A nanobody against a bacterial MerR family transcriptional regulator

The nanobody covers a mostly helical surface of this MerR family regulator. Its CDR loops gather around one helix that carries glutamines, charged side chains and small hydrophobic patches, and they reach onto neighbouring helices and loops. Every structure and outcome here is computed, with nothing measured in a lab.

Target sequence: MAVIRKKLFYKIGDVCKLCSIQPHVLRYWETEFTLLSPAKNRAGQRIYREKDLQLVQAIKQLLYQEGYTISGANKKLLDDGKSDLPLFKQSFKADQGPALSEIQKELEEILKILD

Starting nanobody: QVQLQESGGGLVQAGDSLRLSCTTSGSDFEDLTVGWFRQAPGEEREFGASILFYNIKFYADSVKGRFTISRDNAKNTVYLQMNSLKAEDTAVYYCAANTFGALREAEDYDYWGQGTQVTVSS

Predicted starting complex, target first:
């Protein structure tokens, strides 16, 4: 594989080329995958970061190689993300059992760091 | 440039556990995909596990359920916890890194450590 030059941000066309995915599929995944939420610039264009590229590649692996359903892949990604990102958790010190609302809160804090 | 240094290898008996460490320097650690590969004598390098940003993890079928990959961003370190070790786990273990999200293919990783030997006696 050719060495890919890093950028601060990527447009949807760049992501689709680098990840071998059609734009309409990527847009659909944005509606289905909680962690895949690229920012938009003032013109309304999607702006992706390197971390979003990693996420797209992980989604491809789960769906196309490991046979996950979309809902199962989204759950896998959320489950992995909730426990072992101490640098990125604002709620790192919460001493509460996991509840759906607290899991969503943790994920929202991770997404803020990525923006 | 990213530099990787493995540690924690050694000689253990079948059924034992061992924890490998991969410490990184020179780049933003949290942006790295880190993978563990292993190579037995006369074999090609084999994927073991990888950890991406968002703590997303993938495992080879041969180690799933026995090996656990994790990261500690404060220490710039990725760990491979290897439980229930078997003689067939004997290999040189390499950590590798990339920023694009390389998952299972060794040729997609740009940075490599020197390797640490793990030997499992029966």
């Amino acid at each position: 594989m050719a060495v890919i030059r890093k950028k601060l941000f990527y447009k949807i066309g760049d992501v689709c080329k680098l990840c071998s995915i059609q734009p309409h599929v990527l847009r659909y995944w944005e509606t289905e995958f909680t962690l895949l939420s690229p920012a938009k610039n003032r013109a309304g264009q999607r702006i992706y970061r390197e971390k979003d590229l990693q996420l797209v590649q992980a989604i491809k692996q789960l769906l196309y190689q490991e046979g996950y359903t979309i809902s199962g892949a989204n759950k896998k990604l959320l489950d992995d993300g909730k426990s072992d990102l101490p640098l990125f958790k604002q709620s790192f010190k919460a001493d509460q059992g996991p509840a759906l609302s607290e899991i969503q809160k943790e994920l929202e804090e991770i997404l803020k760091i990525l923006d | 440039q990213v530099q990787l240094q493995e540690s924690g290898g050694g000689l253990v008996q079948a059924g034992d556990s061992l924890r490998l460490s991969c410490t990184t320097s020179g780049s933003d650690f949290e942006d790295l995909t880190v993978g563990w590969f292993r190579q037995a004598p006369g074999e090609e390098r084999e994927f073991g596990a990888s950890i991406l940003f968002y703590n997303i993890k993938f495992y080879a079928d041969s180690v799933k359920g026995r090996f656990t990959i994790s990261r500690d961003n404060a220490k710039n370190t990725v760990y491979l916890q290897m439980n229930s070790l078997k003689a067939e786990d004997t290999a040189v273990y390499y950590c590798a890194a990339n920023t694009f999200g390389a998952l299972r293919e060794a040729e997609d990783y740009d940075y490599w450590g020197q390797g640490t030997q793990v030997t499992v006696s029966s």

Numbering is sequential along each chain and follows no antibody scheme. Each variant is made from, and compared with, the incumbent, meaning the best design so far.

1. L52T/Y54F seems to diminish predicted affinity sharply. In the starting CDR2, Leu52 rests on target Gln54, and Tyr54 lies against target Leu35 and Leu55. The variant has no reliable pose. Shortening the leucine or removing the tyrosine hydroxyl could be responsible, but the two swaps cannot be separated. The starting design remains the incumbent.

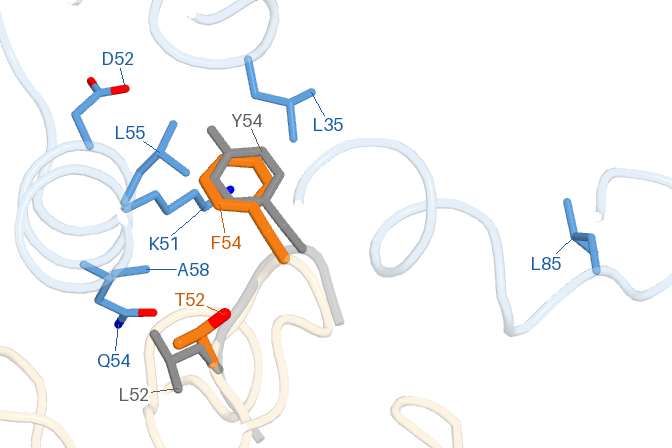
L52T/Y54F near target Leu35, Lys51, Gln54 and Leu55, with old side chains gray, new ones orange and target residues blue. The close-ups each come from a single predicted structure, whose polar contacts are dashed; the description keeps to bonds found in a majority of the models.

2. If the binder takes on K57Y, its engagement with the target is predicted to be badly impaired. CDR2 Lys57 makes backbone hydrogen bonds with target Lys76 and Asp80 and a salt bridge with Asp84. The variant cannot be placed with confidence. A bulky, neutral ring may be a poor substitute for a flexible cation beside these aspartates.

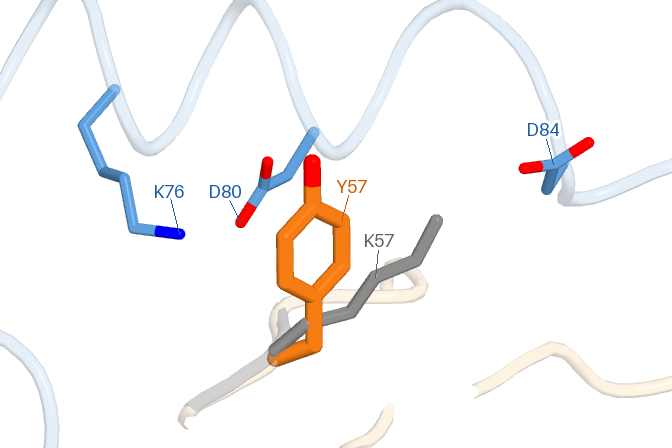
K57Y laid onto the earlier pose, with target Lys76, Asp80 and Asp84.

3. Here's my read on D31P: probably no real difference in predicted affinity. This CDR1 position trades a salt bridge with target Lys51 for packing against Glu50 and keeps its backbone hydrogen bond to Gln54. Binder Phe100 also leaves target Ile4. The salt bridge looks dispensable, but the swap brings no gain and is not kept.

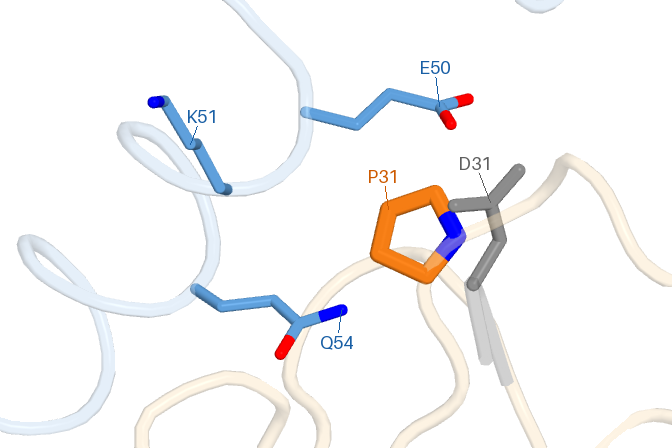
D31P with target Glu50, Lys51 and Gln54.

4. Here is the call for L103R/D108R: predicted binding is far down. In CDR3, Leu103 leans on target Gln61 and Asp108 on target Met1. No dependable pose emerges with the two arginines. Their bulk or added positive charge may disturb the loop, though neither swap can be blamed alone.

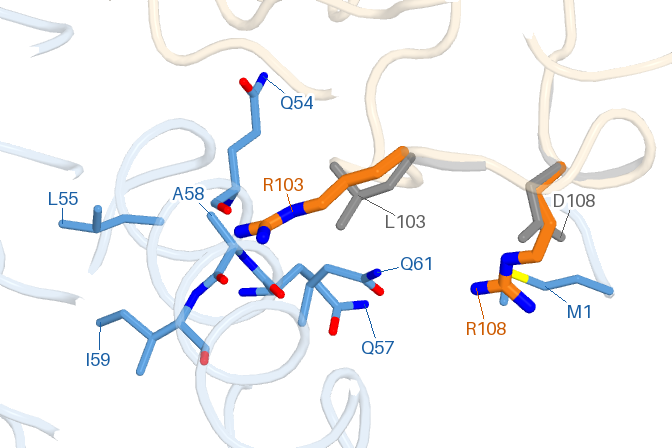
L103R/D108R laid onto the earlier pose, with target residues including Met1, Gln57 and Gln61.

5. The F58D change seems to hurt modelled binding severely. CDR2 Phe58 spreads over target Ala58, Gln61, Leu62 and Glu66, and the variant finds no convincing fit. Aspartate probably fails because it removes a broad nonpolar face and brings negative charge near target Glu66.

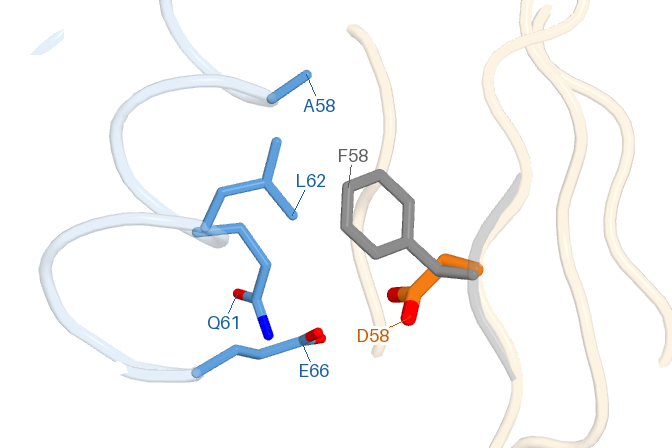
F58D laid onto the earlier pose, with target Ala58, Gln61, Leu62 and Glu66.

6. F53R seems to diminish predicted affinity greatly. CDR2 Phe53 lies along target Lys51 and makes a backbone hydrogen bond with Gln54. With arginine, the pose is uncertain. A ring can cover the lysine's hydrocarbon stem, whereas another cation may be repelled by its tip.

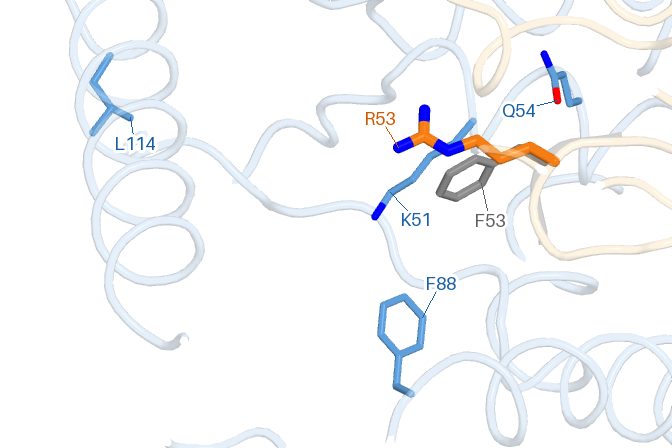
F53R with target Lys51, Gln54, Phe88 and Leu114.

7. If the binder takes on N98G, its engagement is predicted to be greatly enhanced. Neither residue at this CDR3 position touches the target consistently. Nearby, binder Phe100 gains a backbone hydrogen bond to target Glu50 and leaves Ile4, while binder Asp31 loses its salt bridge with target Lys51. Glycine may let the loop adopt a better-fitting shape, an indirect effect. This variant becomes the incumbent.

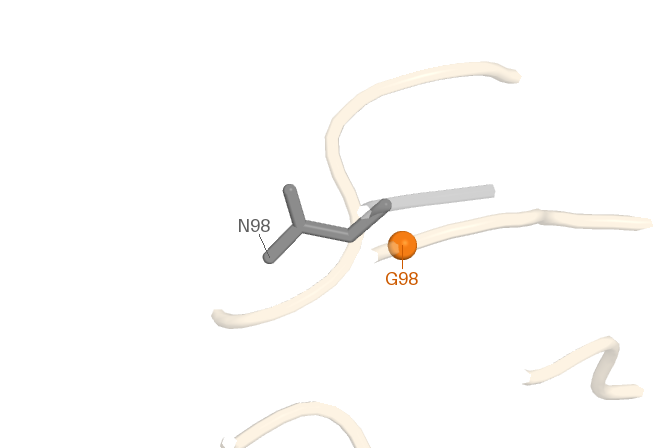
N98G, with no target residue close enough to draw.

8. My read on F53Y/T99F is a probable gain in predicted affinity. CDR2 Tyr53 keeps the packing against target Lys51 and the backbone bond to Gln54. CDR3 Phe99 sits against target Glu50, as the incumbent's threonine does, and binder Asp31 now joins it there. Larger side chains may fill the interface more fully, but the credit belongs to the pair. Both swaps are carried forward.

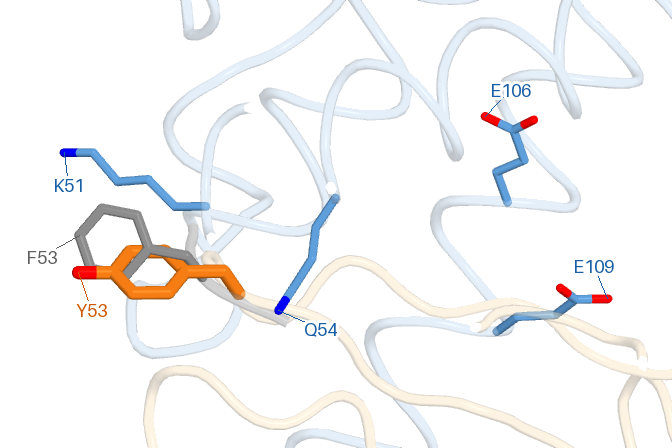
F53Y with target Lys51, Gln54, Glu106 and Glu109.

9. The call for F99M/R104S is that computed binding is down. In CDR3, Met99 touches target Lys6 instead of Glu50, and Ser104 has no lasting contact to replace arginine's salt bridge with target Glu66. Binder Asp31 also comes off Glu50. Losses at either site could account for the decline, and the incumbent stands.

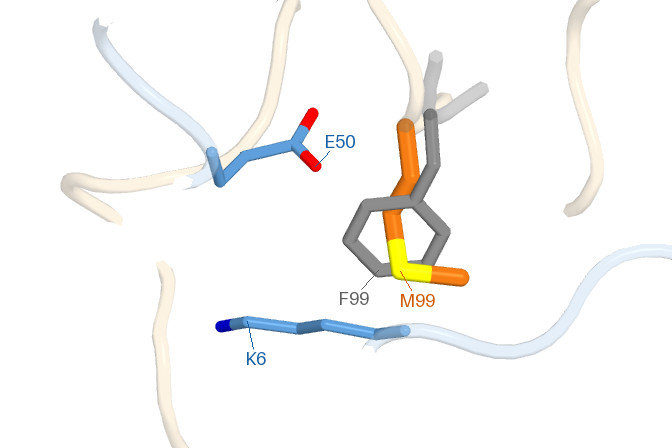
F99M with target Lys6 and Glu50.

10. The F58L change seems to hurt predicted binding badly. Leucine keeps this CDR2 position hydrophobic, yet gives no trustworthy pose. Taken with F58D, this suggests that the patch formed by target Ala58, Gln61, Leu62 and Glu66 needs the size and flatness of a ring.

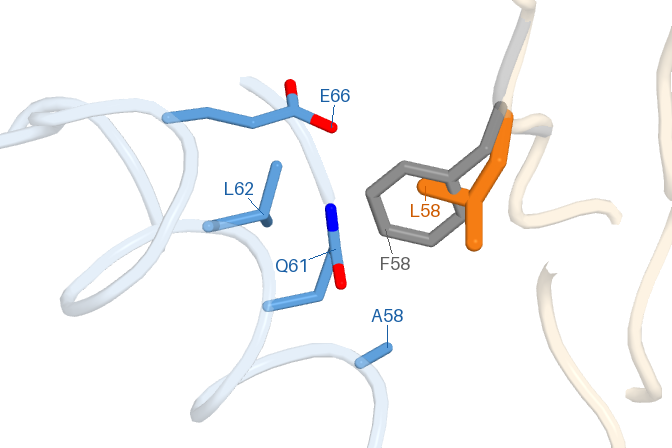
F58L with target Ala58, Gln61, Leu62 and Glu66.

11. D28E seems to leave predicted affinity intact. CDR1 Asp28 forms a salt bridge with target Lys6, while the longer glutamate simply rests against it. That ion pair apparently adds little, as is common for charges exposed to water. The incumbent keeps Asp28.

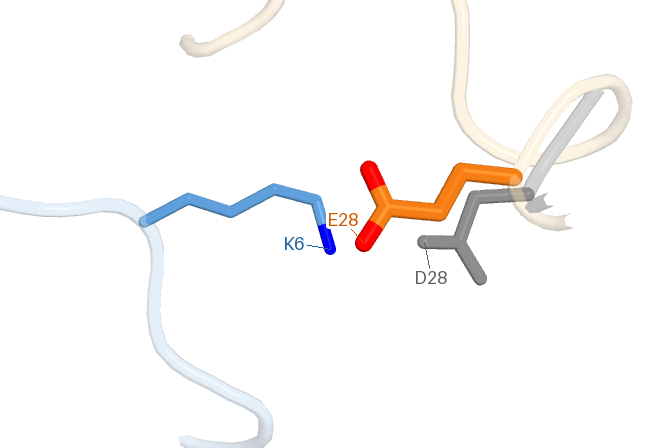
D28E with target Lys6, the old binder laid onto the new pose.

12. If the binder takes on Y54R, its modelled engagement will likely be impaired. In the incumbent, CDR2 Tyr54 contacts target Leu35, Lys51 and Leu55 and hydrogen bonds to that lysine. Arginine retains only Leu35, although binder Tyr53 picks up Leu55. A positive side chain seems ill suited to a site made of leucines and a lysine.

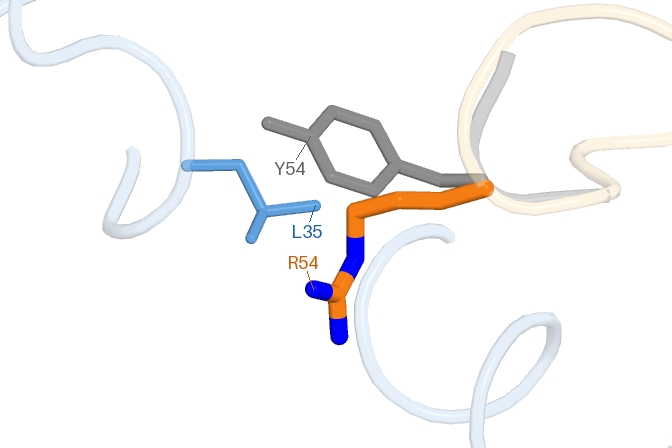
Y54R with target Leu35, the old binder laid onto the new pose.

13. Here's my read on K57R: probably no real change in computed affinity. The backbone hydrogen bonds with target Lys76 and Asp80 persist, and binder Gly101 gains one to target Glu50. Set beside K57Y, this suggests that either long, flexible cation suits this CDR2 position. Lysine stays.

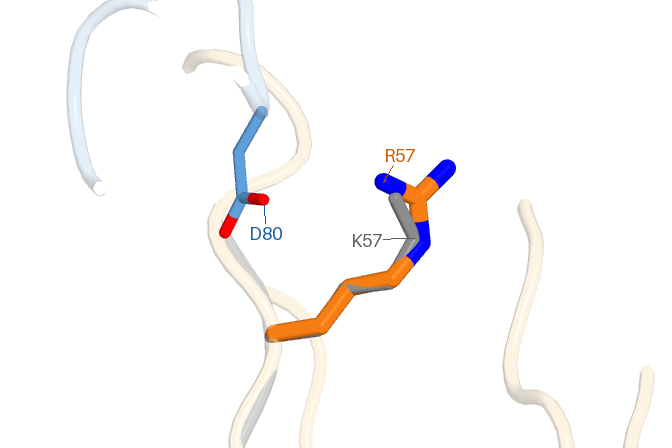
K57R with target Asp80, the old binder laid onto the new pose.

14. Here is the call for Y53Q: predicted binding is sharply down. Glutamine keeps this CDR2 position's contact with target Lys51 and its backbone bond to Gln54, and even adds packing against Gln54. Binder Asp31 loses touch with target Glu50. These small changes do not explain so large a drop, but together with F53R the result points to a need for an aromatic ring.

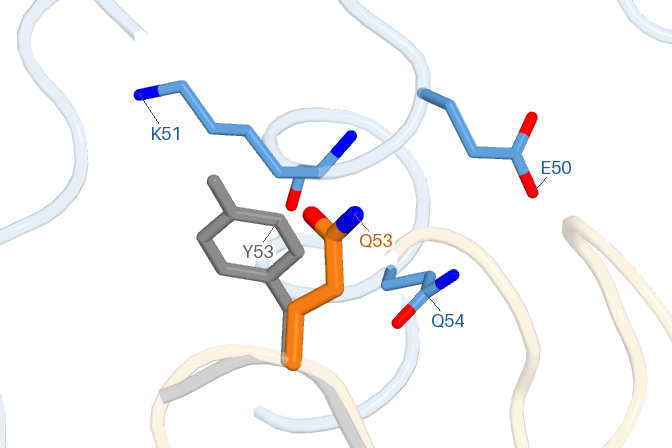
Y53Q with target Glu50, Lys51 and Gln54, the old binder laid onto the new pose.

15. The D31H change seems to hurt predicted binding greatly. In the incumbent, CDR1 Asp31 packs against target Lys6 and Glu50 and forms a salt bridge with Lys6. Histidine keeps only the backbone bond to target Gln54. Proline also lacks the charge and is tolerated in the starting design, so histidine may fit poorly, or this position may matter more after the intervening swaps.

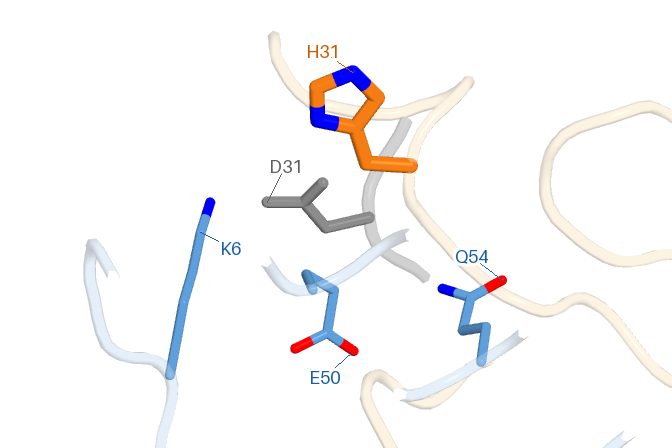
D31H with target Lys6, Glu50 and Gln54.

16. T33I seems to enhance predicted affinity. CDR1 Thr33 only grazes target Gln54, whereas isoleucine settles against it. The pose shifts, with binder Ala102 gaining a backbone hydrogen bond to target Gln57 and binder Tyr54 losing its hydrogen bond to target Lys51. The larger nonpolar side chain plausibly fills a gap over the glutamine. This variant becomes the incumbent.

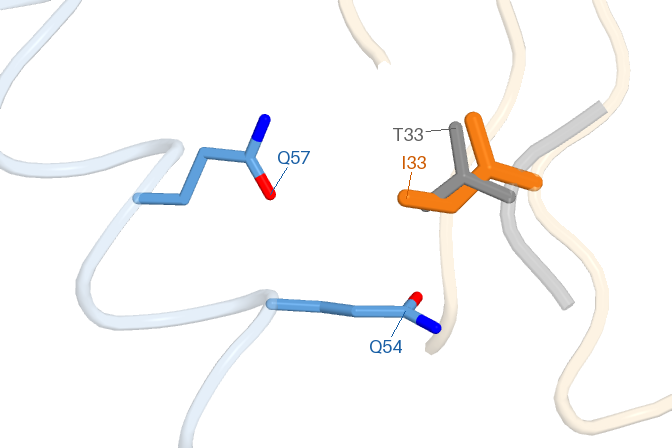
T33I with target Gln54 and Gln57.

The best design overall is T33I/F53Y/N98G/T99F. It is predicted to bind far better than the starting nanobody, and its interface is modelled with confidence.

Final nanobody: QVQLQESGGGLVQAGDSLRLSCTTSGSDFEDLIVGWFRQAPGEEREFGASILYYNIKFYADSVKGRFTISRDNAKNTVYLQMNSLKAEDTAVYYCAAGFFGALREAEDYDYWGQGTQVTVSS

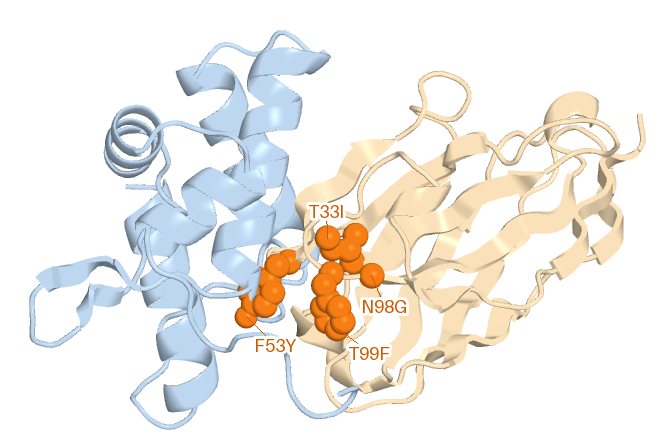
The whole final complex, with the target pale blue, the binder pale orange and side chains that differ from the start as orange spheres.

The predictions favor a binder that covers the target helix from Glu50 to Glu66 with aromatic and aliphatic side chains, supported by backbone hydrogen bonds to Glu50, Gln54 and Gln57. CDR2 carries much of this interface. It does best with an aromatic ring at 53 against target Lys51, tyrosine at 54 over target Leu35 and Leu55, and phenylalanine at 58 on the patch around target Ala58 and Leu62. Lysine or arginine suits binder position 57, near the target's aspartates.

Outside CDR2, the predictions favor isoleucine at binder position 33, against target Gln54, and glycine at 98, which probably helps CDR3 seat itself. Binder Leu52, Phe99, Leu103, Arg104 and Asp108 are reasonable to keep, though the evidence for each comes only from paired swaps. The changes to avoid are removing the ring at 53, 54 or 58, placing arginine beside target Lys51, and introducing tyrosine at 57, histidine at 31, or arginines at 103 and 108 together.